The target is an ACT domain-containing protein from Lacticaseibacillus.

Target sequence: MNVIVSVFGQDRVGIVAAIAAALAKENVNILEITQSIFKGNFTMMISAQLPEDADFATIRDHLQTAAAQLEMTVQMQRQELFDAMHKL

Starting nanobody, numbered sequentially along the chain: QVQLVESGGGVVQAGGSLRLSCAASGSISGIVVMAWYRQAPGNVRRLVAAIFPEINDINYEDSVRGRFTISRDNAENTVSLQMNSLKPEDTAIYYCNVLALLKGTRKYKASWGQGTQVTVSS

Backbone model:
């Protein structure tokens, strides 16, 4: 299952690596990351694949918990829903 | 573009050792993760070990903890996997994976090696 993971918060050193480590613990395959920093506000969009046997809600909840410990907000969307909302 | 070259696979007796190596090259300004995955026949590709240089974190699959050691050479963008006390269950194709920041961009891209066969005979 392909997903888009969106990460928001204040910029801090090592946040990309910390989020990547959290995803790796869930056996999530990261394909690409694009990040932006504007006036200290950090945003990151991650294109990723969940394991075939993964439960979307369980992974989302684990990732949100890990991101909260980093003072970051995370949203996870299925790729097909993301594409339907942002098609162009 | 990031290129990965894997080496070090082969056939070994149970209880033996192998060292895998993977060199990353290309327009890289930073490395987020260097990792080894493996895929046994009929199974999905699974994480074996990962190193996260910027946060000094290392993650191992439980079944390899204490037997495998992942390491990185900063100067050469090379990741290695020292595999000791090998078991027949470790037989798989091993893949190098690198997530890197592309030079001159804010874009990170994951790259995969072509895979190297490790066969452990009993």
């Amino acid at each position: 299952m392909n997903v888009i993971v969106s990460v928001f918060g204040q910029d801090r050193v090592g946040i990309v690596a910390a989020i990547a480590a959290a995803l790796a613990k869930e056996n999530v395959n990261i394909l690409e990351i694009t990040q932006s920093i504007f006036k200290g506000n950090f945003t990151m969009m991650i294109s990723a694949q969940l394991p075939e046997d993964a439960d979307f809600a369980t992974i989302r909840d684990h990732l949100q918990t890990a991101a909260a410990q980093l003072e970051m907000t995370v949203q996870m969307q299925r790729q097909e829903l993301f594409d339907a909302m942002h098609k162009l | 573009q990031v290129q990965l070259v894997e080496s070090g696979g082969g056939v070994v007796q149970a209880g033996g050792s192998l060292r895998l190596s993977c060199a990353a090259s290309g327009s890289i300004s930073g490395i987020v993760v260097m990792a080894w995955y493996r895929q046994a026949p009929g199974n999905v590709r699974r994480l074996v070990a990962a190193i996260f240089p910027e946060i000094n974190d290392i993650n191992y699959e439980d079944s390899v903890r204490g037997r495998f050691t992942i390491s990185r050479d900063n100067a050469e963008n090379t990741v290695s996997l020292q595999m000791n006390s090998l078991k027949p269950e470790d037989t798989a194709i091993y893949y190098c994976n690198v997530l890197a920041l592309l030079k001159g961009t804010r874009k990170y891209k994951a790259s995969w090696g072509q895979g190297t066969q490790v066969t452990v005979s009993s």

All structures and binding effects here are computed predictions, not experimental findings.

## Variant 1

Q: True or false: A to W at position 110, in CDR3, weakens predicted binding.

A: True, by a large margin. Binder A110 rests against target L31 and shares a backbone hydrogen bond with it. With tryptophan, no reliable complex emerges, perhaps because the ring cannot fit where the backbones run so close. The starting design remains the current lead.

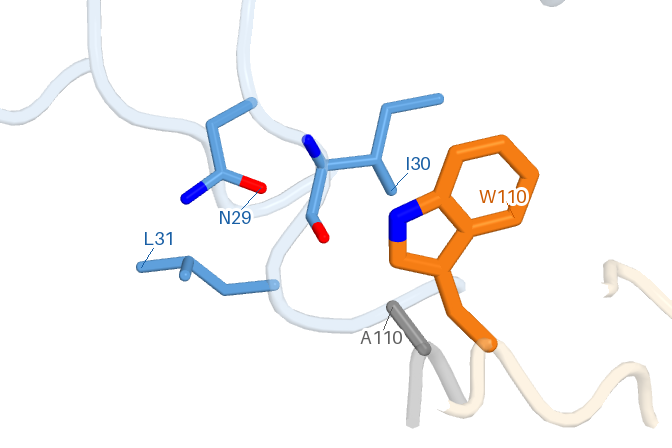
A to W at position 110 near target N29, I30 and L31, with the old side chain gray, the new one orange and target residues blue. Here and below, any dashes link polar atoms that lie close in one sampled model; the text counts only contacts that most of the models share.

## Variant 2

Q: How would you characterise the binding outcome of A to Q at position 110?

A: Predicted binding is impaired. Glutamine hydrogen-bonds to the backbone of target I30 but gives up alanine's hold on L31. A longer side chain seems to disturb the backbone pairing, and the edit is dropped.

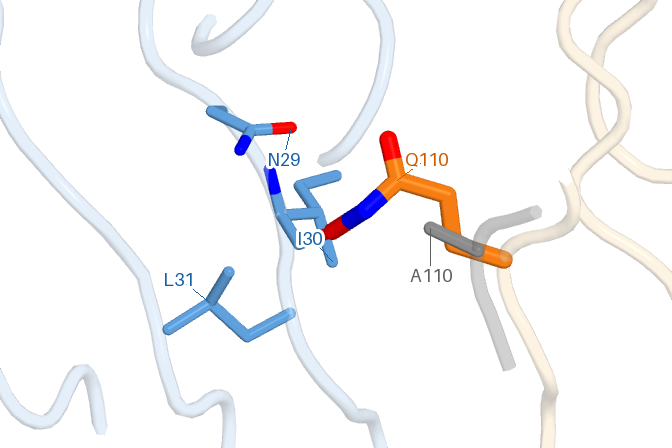
A to Q at position 110, beside target N29, I30 and L31.

## Variant 3

Q: With Y to N at position 108, in CDR3, does the binder become less sticky?

A: Yes, it is predicted to be less sticky. Tyrosine lies against target V16, I33 and Q35, hydrogen-bonding to Q35 and to the I33 backbone. Asparagine keeps only the I33 contacts, probably being too short and polar to cover this patch. Tyrosine stays.

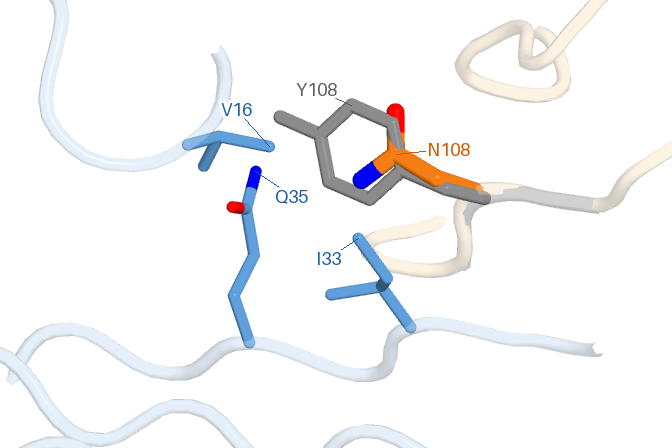
Y to N at position 108, with target V16, I33 and Q35.

## Variant 4

Q: If L to G at position 99, Y to F at 108 and K to R at 109 go into CDR3, is the complex more or less stable?

A: Far less stable in the prediction, with no dependable pose. Glycine removes the side chain that meets target I30, phenylalanine lacks tyrosine's hydroxyl, and binder K109 only grazes target L31. The lost leucine is a plausible cause, but no edit is isolated and none is kept.

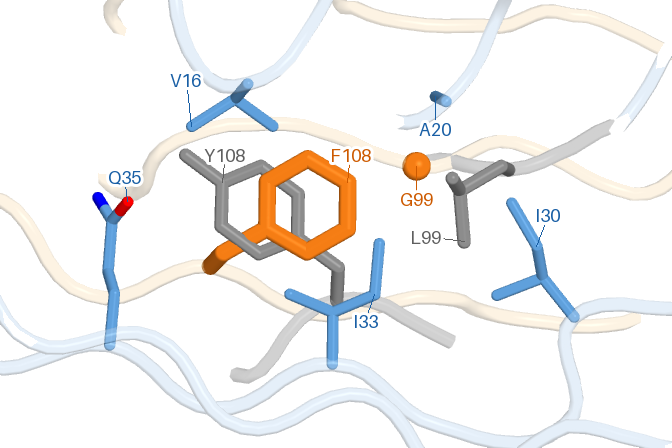
Y to F at 108 and L to G at 99, with target V16, I30, I33 and Q35.

## Variant 5

Q: True or false: L to N at position 99 makes a weaker binder.

A: True, it is predicted to be much weaker, and no convincing complex forms. Asparagine is near leucine's size but polar, which suggests that target I30 needs a hydrophobic partner. Leucine stays.

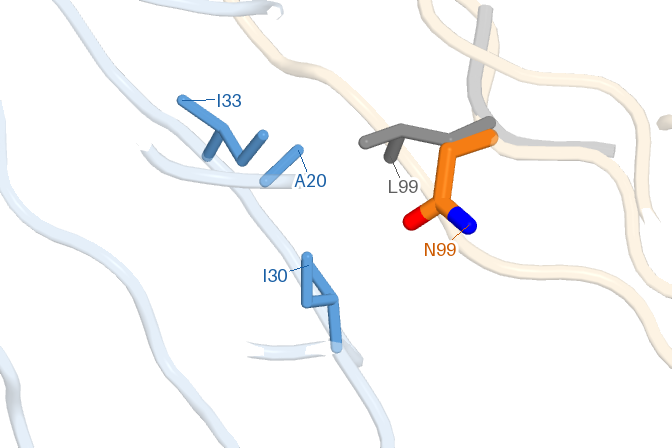
L to N at position 99, near target A20, I30 and I33.

## Variant 6

Q: What is the binding outcome of D to S at position 57, in CDR2, with Y to N at 108?

A: Modelled binding is impaired. Serine loses aspartate's faint contact with target A21. Asparagine holds target I33 and this time hydrogen-bonds to Q35, yet again leaves V16. The result resembles the edit at 108 alone, and the current lead stands.

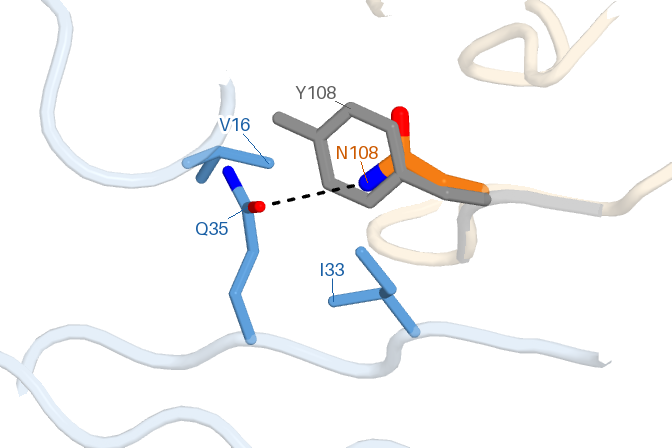
Y to N at position 108, beside target V16, I33 and Q35.

## Variant 7

Q: Do V to W at position 32, in CDR1, and R to N at 106, in CDR3, make the binder less sticky?

A: Yes, far less in the prediction, which cannot place the binder with confidence. Valine sits against target V16 and A17, where tryptophan may be too bulky. Arginine bonds to target Q35 through its backbone, which asparagine could also do. Blame is uncertain, and both edits are dropped.

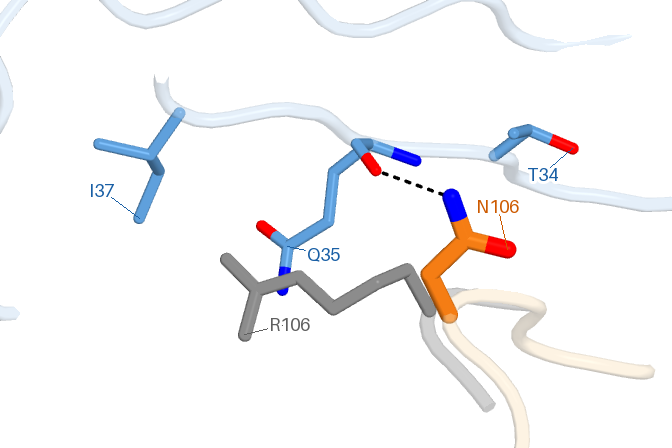
R to N at position 106, near target T34, Q35 and I37.

## Variant 8

Q: Is the complex more or less stable with Y to L at position 108?

A: Less stable, as modelled. Leucine keeps the target I33 contacts but misses V16 and Q35. Binder R106 also loses its backbone bond to Q35, although framework V44 now meets target E52. Hydrophobicity alone apparently cannot replace tyrosine, which stays.

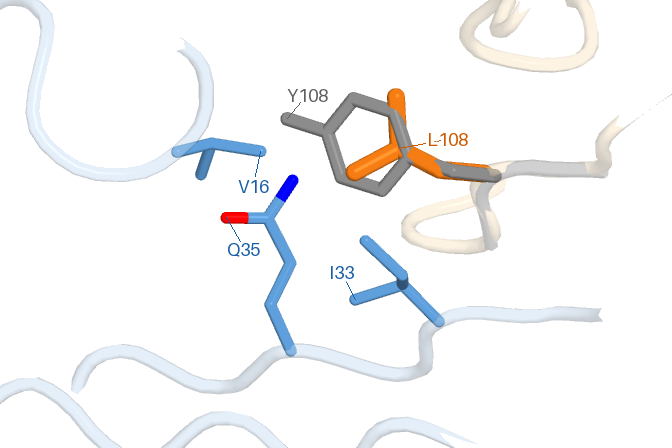
Y to L at position 108, with target V16, I33 and Q35.

## Variant 9

Q: True or false: R to K at position 106, Y to D at 108 and A to L at 110 weaken binding.

A: True, predicted binding falls sharply and no trustworthy pose remains. Lysine preserves the charge at 106, but aspartate brings a charge toward hydrophobic target V16 and I33, and leucine adds bulk beside L31. Either could be responsible, and nothing carries forward.

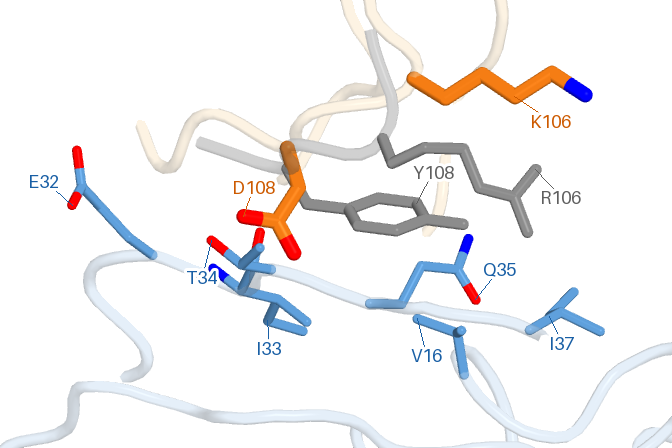
Y to D at 108 and R to K at 106, laid onto the earlier pose near target V16, I33 and Q35.

## Variant 10

Q: Can you characterise the outcome of R to K at position 106 alone?

A: Predicted binding is about unchanged. The backbone bond to target Q35 gives way to light contact with I33, T34 and Q35, while binder V44 gains target E52. Arginine itself seems dispensable, but the current lead stands.

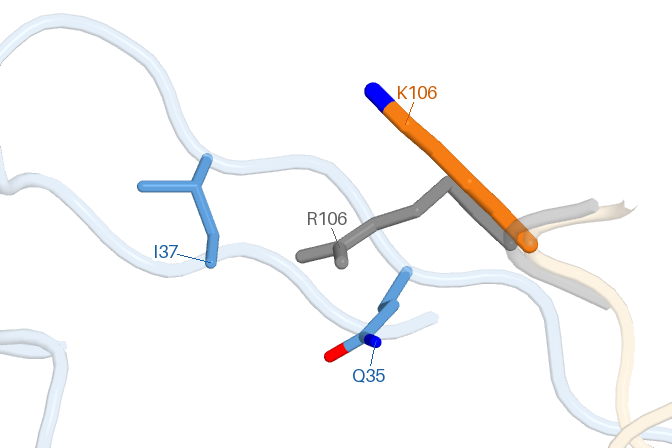
R to K at position 106, near target Q35 and I37.

## Variant 11

Q: With F to Q at position 52, in CDR2, and L to F at 99, is the binder less sticky?

A: Yes, much less in the model, with no credible complex. Binder F52 covers target A20 and A21, whose methyl groups offer glutamine little to bond with. A ring at 99 may also crowd target I30. The effects cannot be separated, and both edits are discarded.

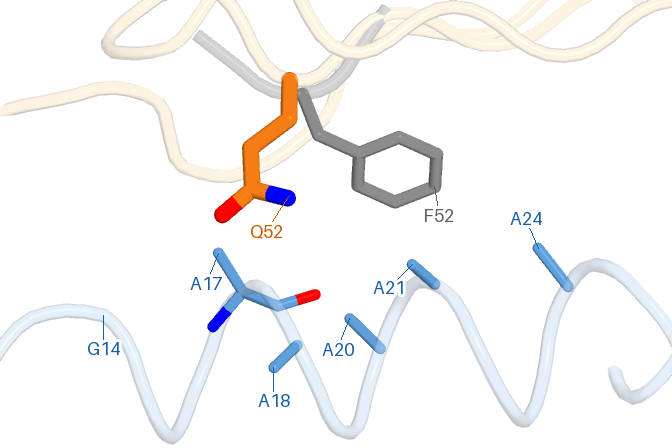
F to Q at position 52, laid onto the earlier pose near target A17, A20, A21 and A24.

## Variant 12

Q: If F to V at position 52 and R to N at 106 go in, is the complex more or less stable?

A: More stable, by prediction. Valine sits on target A17 and A21, whereas phenylalanine covers A20 and A21. Asparagine keeps the backbone pairing with target Q35 and adds a hydrogen bond to that backbone.

Elsewhere, binder Y37 gains target N29, binder V32 leaves A17, and binder L47 trades its A24 contact and N27 backbone bond for packing against N27. Either edit could supply the gain, and both enter the current lead.

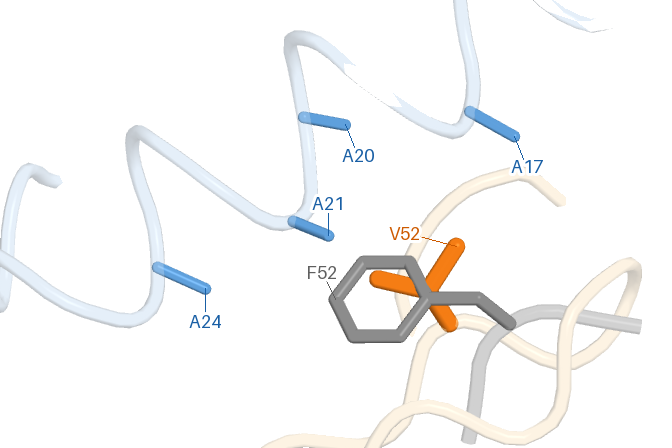
F to V at position 52, with target A17, A20, A21 and A24.

## Variant 13

Q: True or false: A to G at position 110 makes a weaker binder.

A: False, it is predicted to be stronger. Glycine gives up packing against target L31 but keeps the backbone bond. Binder W112 gains a hydrogen bond to target N29 as binder Y37 lets go, V32 regains target A17, and L47 returns from packing to backbone bonding with target N27. Removing the methyl group may let the chains settle together. This becomes the current lead.

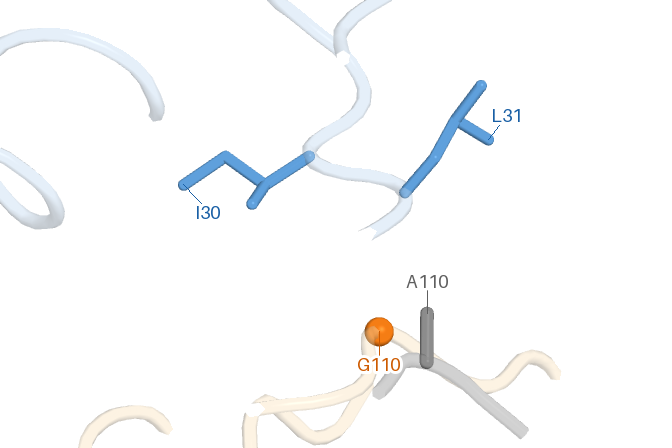
A to G at position 110, beside target I30 and L31.

## Variant 14

Q: What is the binding outcome of Y to K at position 108, K to I at 109 and G to F at 110?

A: Predicted binding is severely impaired, with no reliable pose. Binder K109 only brushes target L31, so the likelier causes are a charge near target V16 and I33 and a ring at the tight L31 pairing. None is adopted.

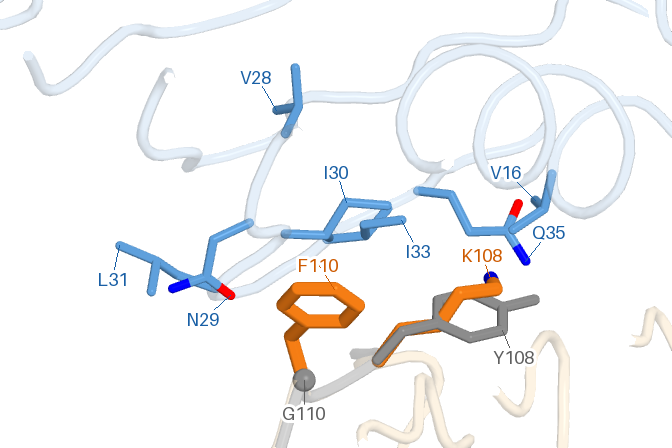
Y to K at 108 and G to F at 110, laid onto the earlier pose near target V16, L31 and I33.

## Variant 15

Q: Do V to L at position 32, V to F at 52 and G to A at 110 leave the binder less sticky?

A: Yes, far less in the prediction. Leucine adds target A20 to V16 and A17, while phenylalanine and alanine resume their original contacts. However, binder E54 leaves target A17, D57 loses its salt bridge to target K25, and W112 its hydrogen bond to target N29. The combined bulk may hold the surfaces apart. The current lead stands.

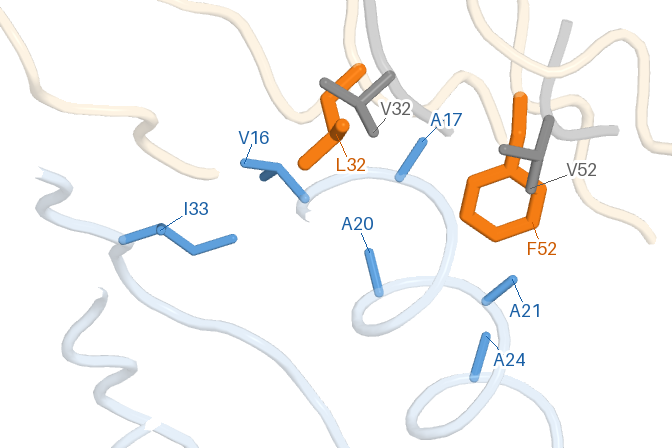
V to L at 32 and V to F at 52, with target V16, A17, A20 and A21.

## Variant 16

Q: Is the complex more or less stable with I to L at position 55 and D to N at 57, both in CDR2?

A: About equally stable, as computed. Leucine touches target A18 as well as A17. Neutral asparagine loses the salt bridge to target K25, and binder N59 also leaves K25. Gain and loss may cancel, and neither edit is kept.

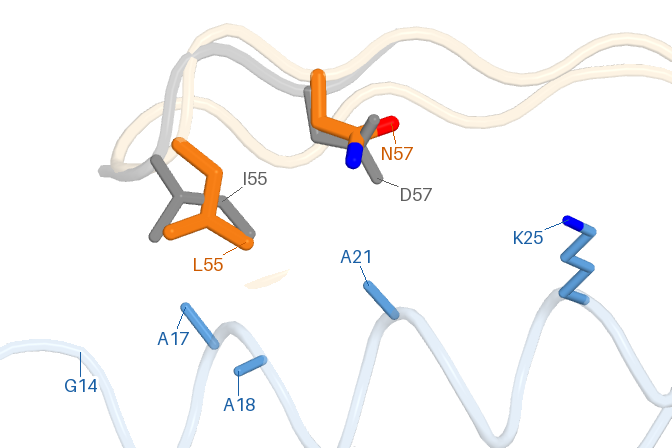
I to L at 55 and D to N at 57, near target A17, A18 and K25.

## Variant 17

Q: True or false: V to M at position 33, in CDR1, with D to E at 57 and N to T at 59, in CDR2, weakens binding.

A: False, predicted binding strengthens. Valine only skims target A20, whereas the longer methionine lies across A20 and A24, and binder L47 regains A24. Glutamate keeps the salt bridge to target K25, and threonine maintains packing there. Fuller cover of the alanines is a plausible reason, though no edit is isolated. All three join the current lead.

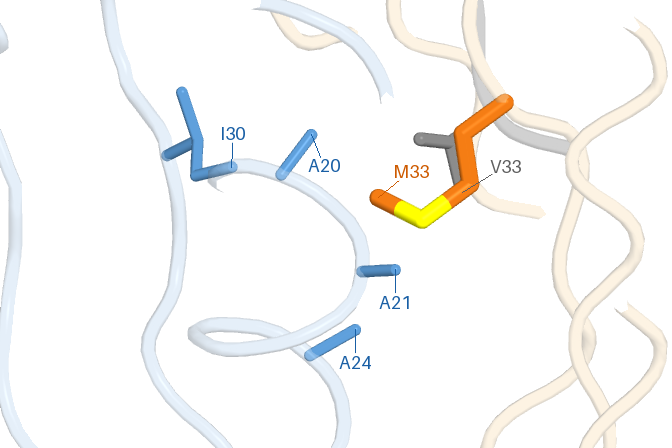
V to M at position 33, with target A20, A21, A24 and I30.

## Variant 18

Q: How would you characterise N to Q at position 106 with K to I at 109?

A: Predicted binding barely shifts. Glutamine keeps the backbone pairing with target Q35, with its additional hydrogen bond now going to the Q35 side chain. Isoleucine and binder K107 pack against target E32, and binder Y108 engages Q35. The contacts do not explain the lack of gain, and the current lead stands.

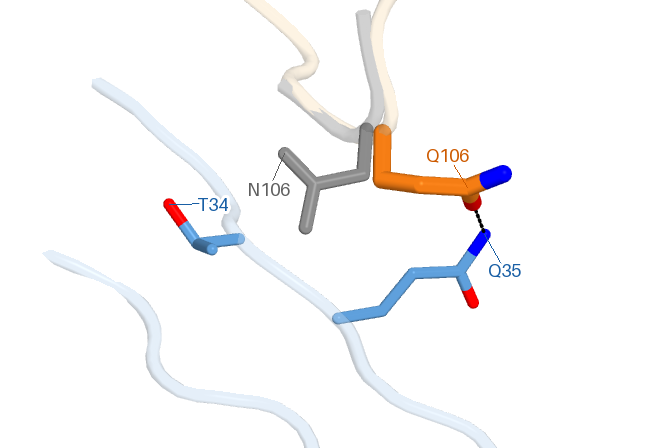
N to Q at position 106, beside target T34 and Q35.

## Variant 19

Q: With I to V at position 55 and Y to L at 108, does the binder become less sticky?

A: Yes, it is predicted to be far less sticky. The shorter valine loses target A17 and A18. Leucine preserves the contacts with target V16 and I33, but binder V32 leaves V16, V52 leaves target A21, and N106 loses its backbone pairing with target Q35. Shrinking both side chains may loosen the whole interface, and neither edit is kept.

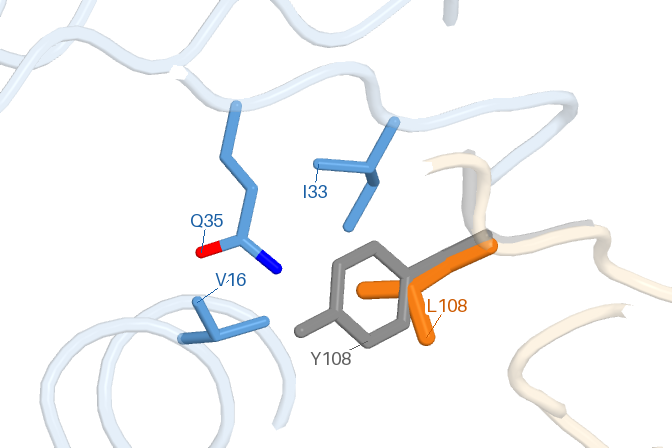
Y to L at position 108, near target V16, I33 and Q35.

## What the predictions favor

The best design is variant 17, predicted to bind far better than the start, with a confidently modelled interface. It carries M33, V52, E57, T59, N106 and G110.

Final sequence: QVQLVESGGGVVQAGGSLRLSCAASGSISGIVMMAWYRQAPGNVRRLVAAIVPEINEITYEDSVRGRFTISRDNAENTVSLQMNSLKPEDTAIYYCNVLALLKGTNKYKGSWGQGTQVTVSS

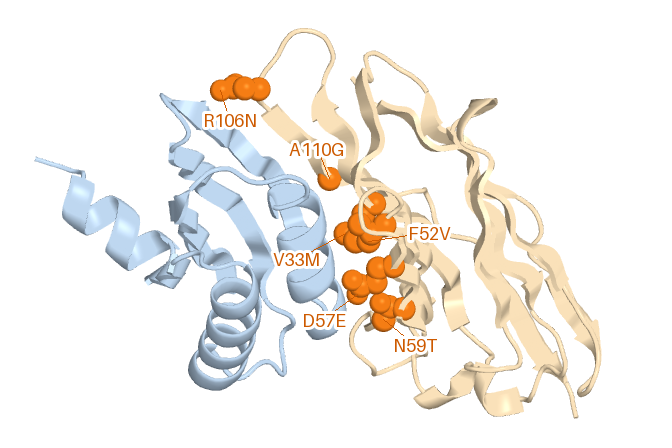
The final complex, with the target pale blue, the binder pale orange and side chains that differ from the start as orange spheres.

Along the target's strand, the predictions favor CDR3 backbone bonds to L31, I33 and Q35. In the binder, that goes with glycine at 110, tyrosine at 108 over target V16 and I33, and leucine at 99 against target I30 and I33. Positions 106 and 109 appear more tolerant, while K107 pairs with target E32.

On the alanine-rich helix, they favor moderately sized hydrophobic side chains: binder V32, M33, L47, V52 and I55. An acid at 57 complements target K25, though its own contribution is not isolated. From the framework, R46 pairs with target D53 and W112 holds target N29.

The predictions argue against bulk at 110, a polar residue at 99 and smaller replacements for Y108. Enlarging position 32 also fares badly, although only in combination with other edits.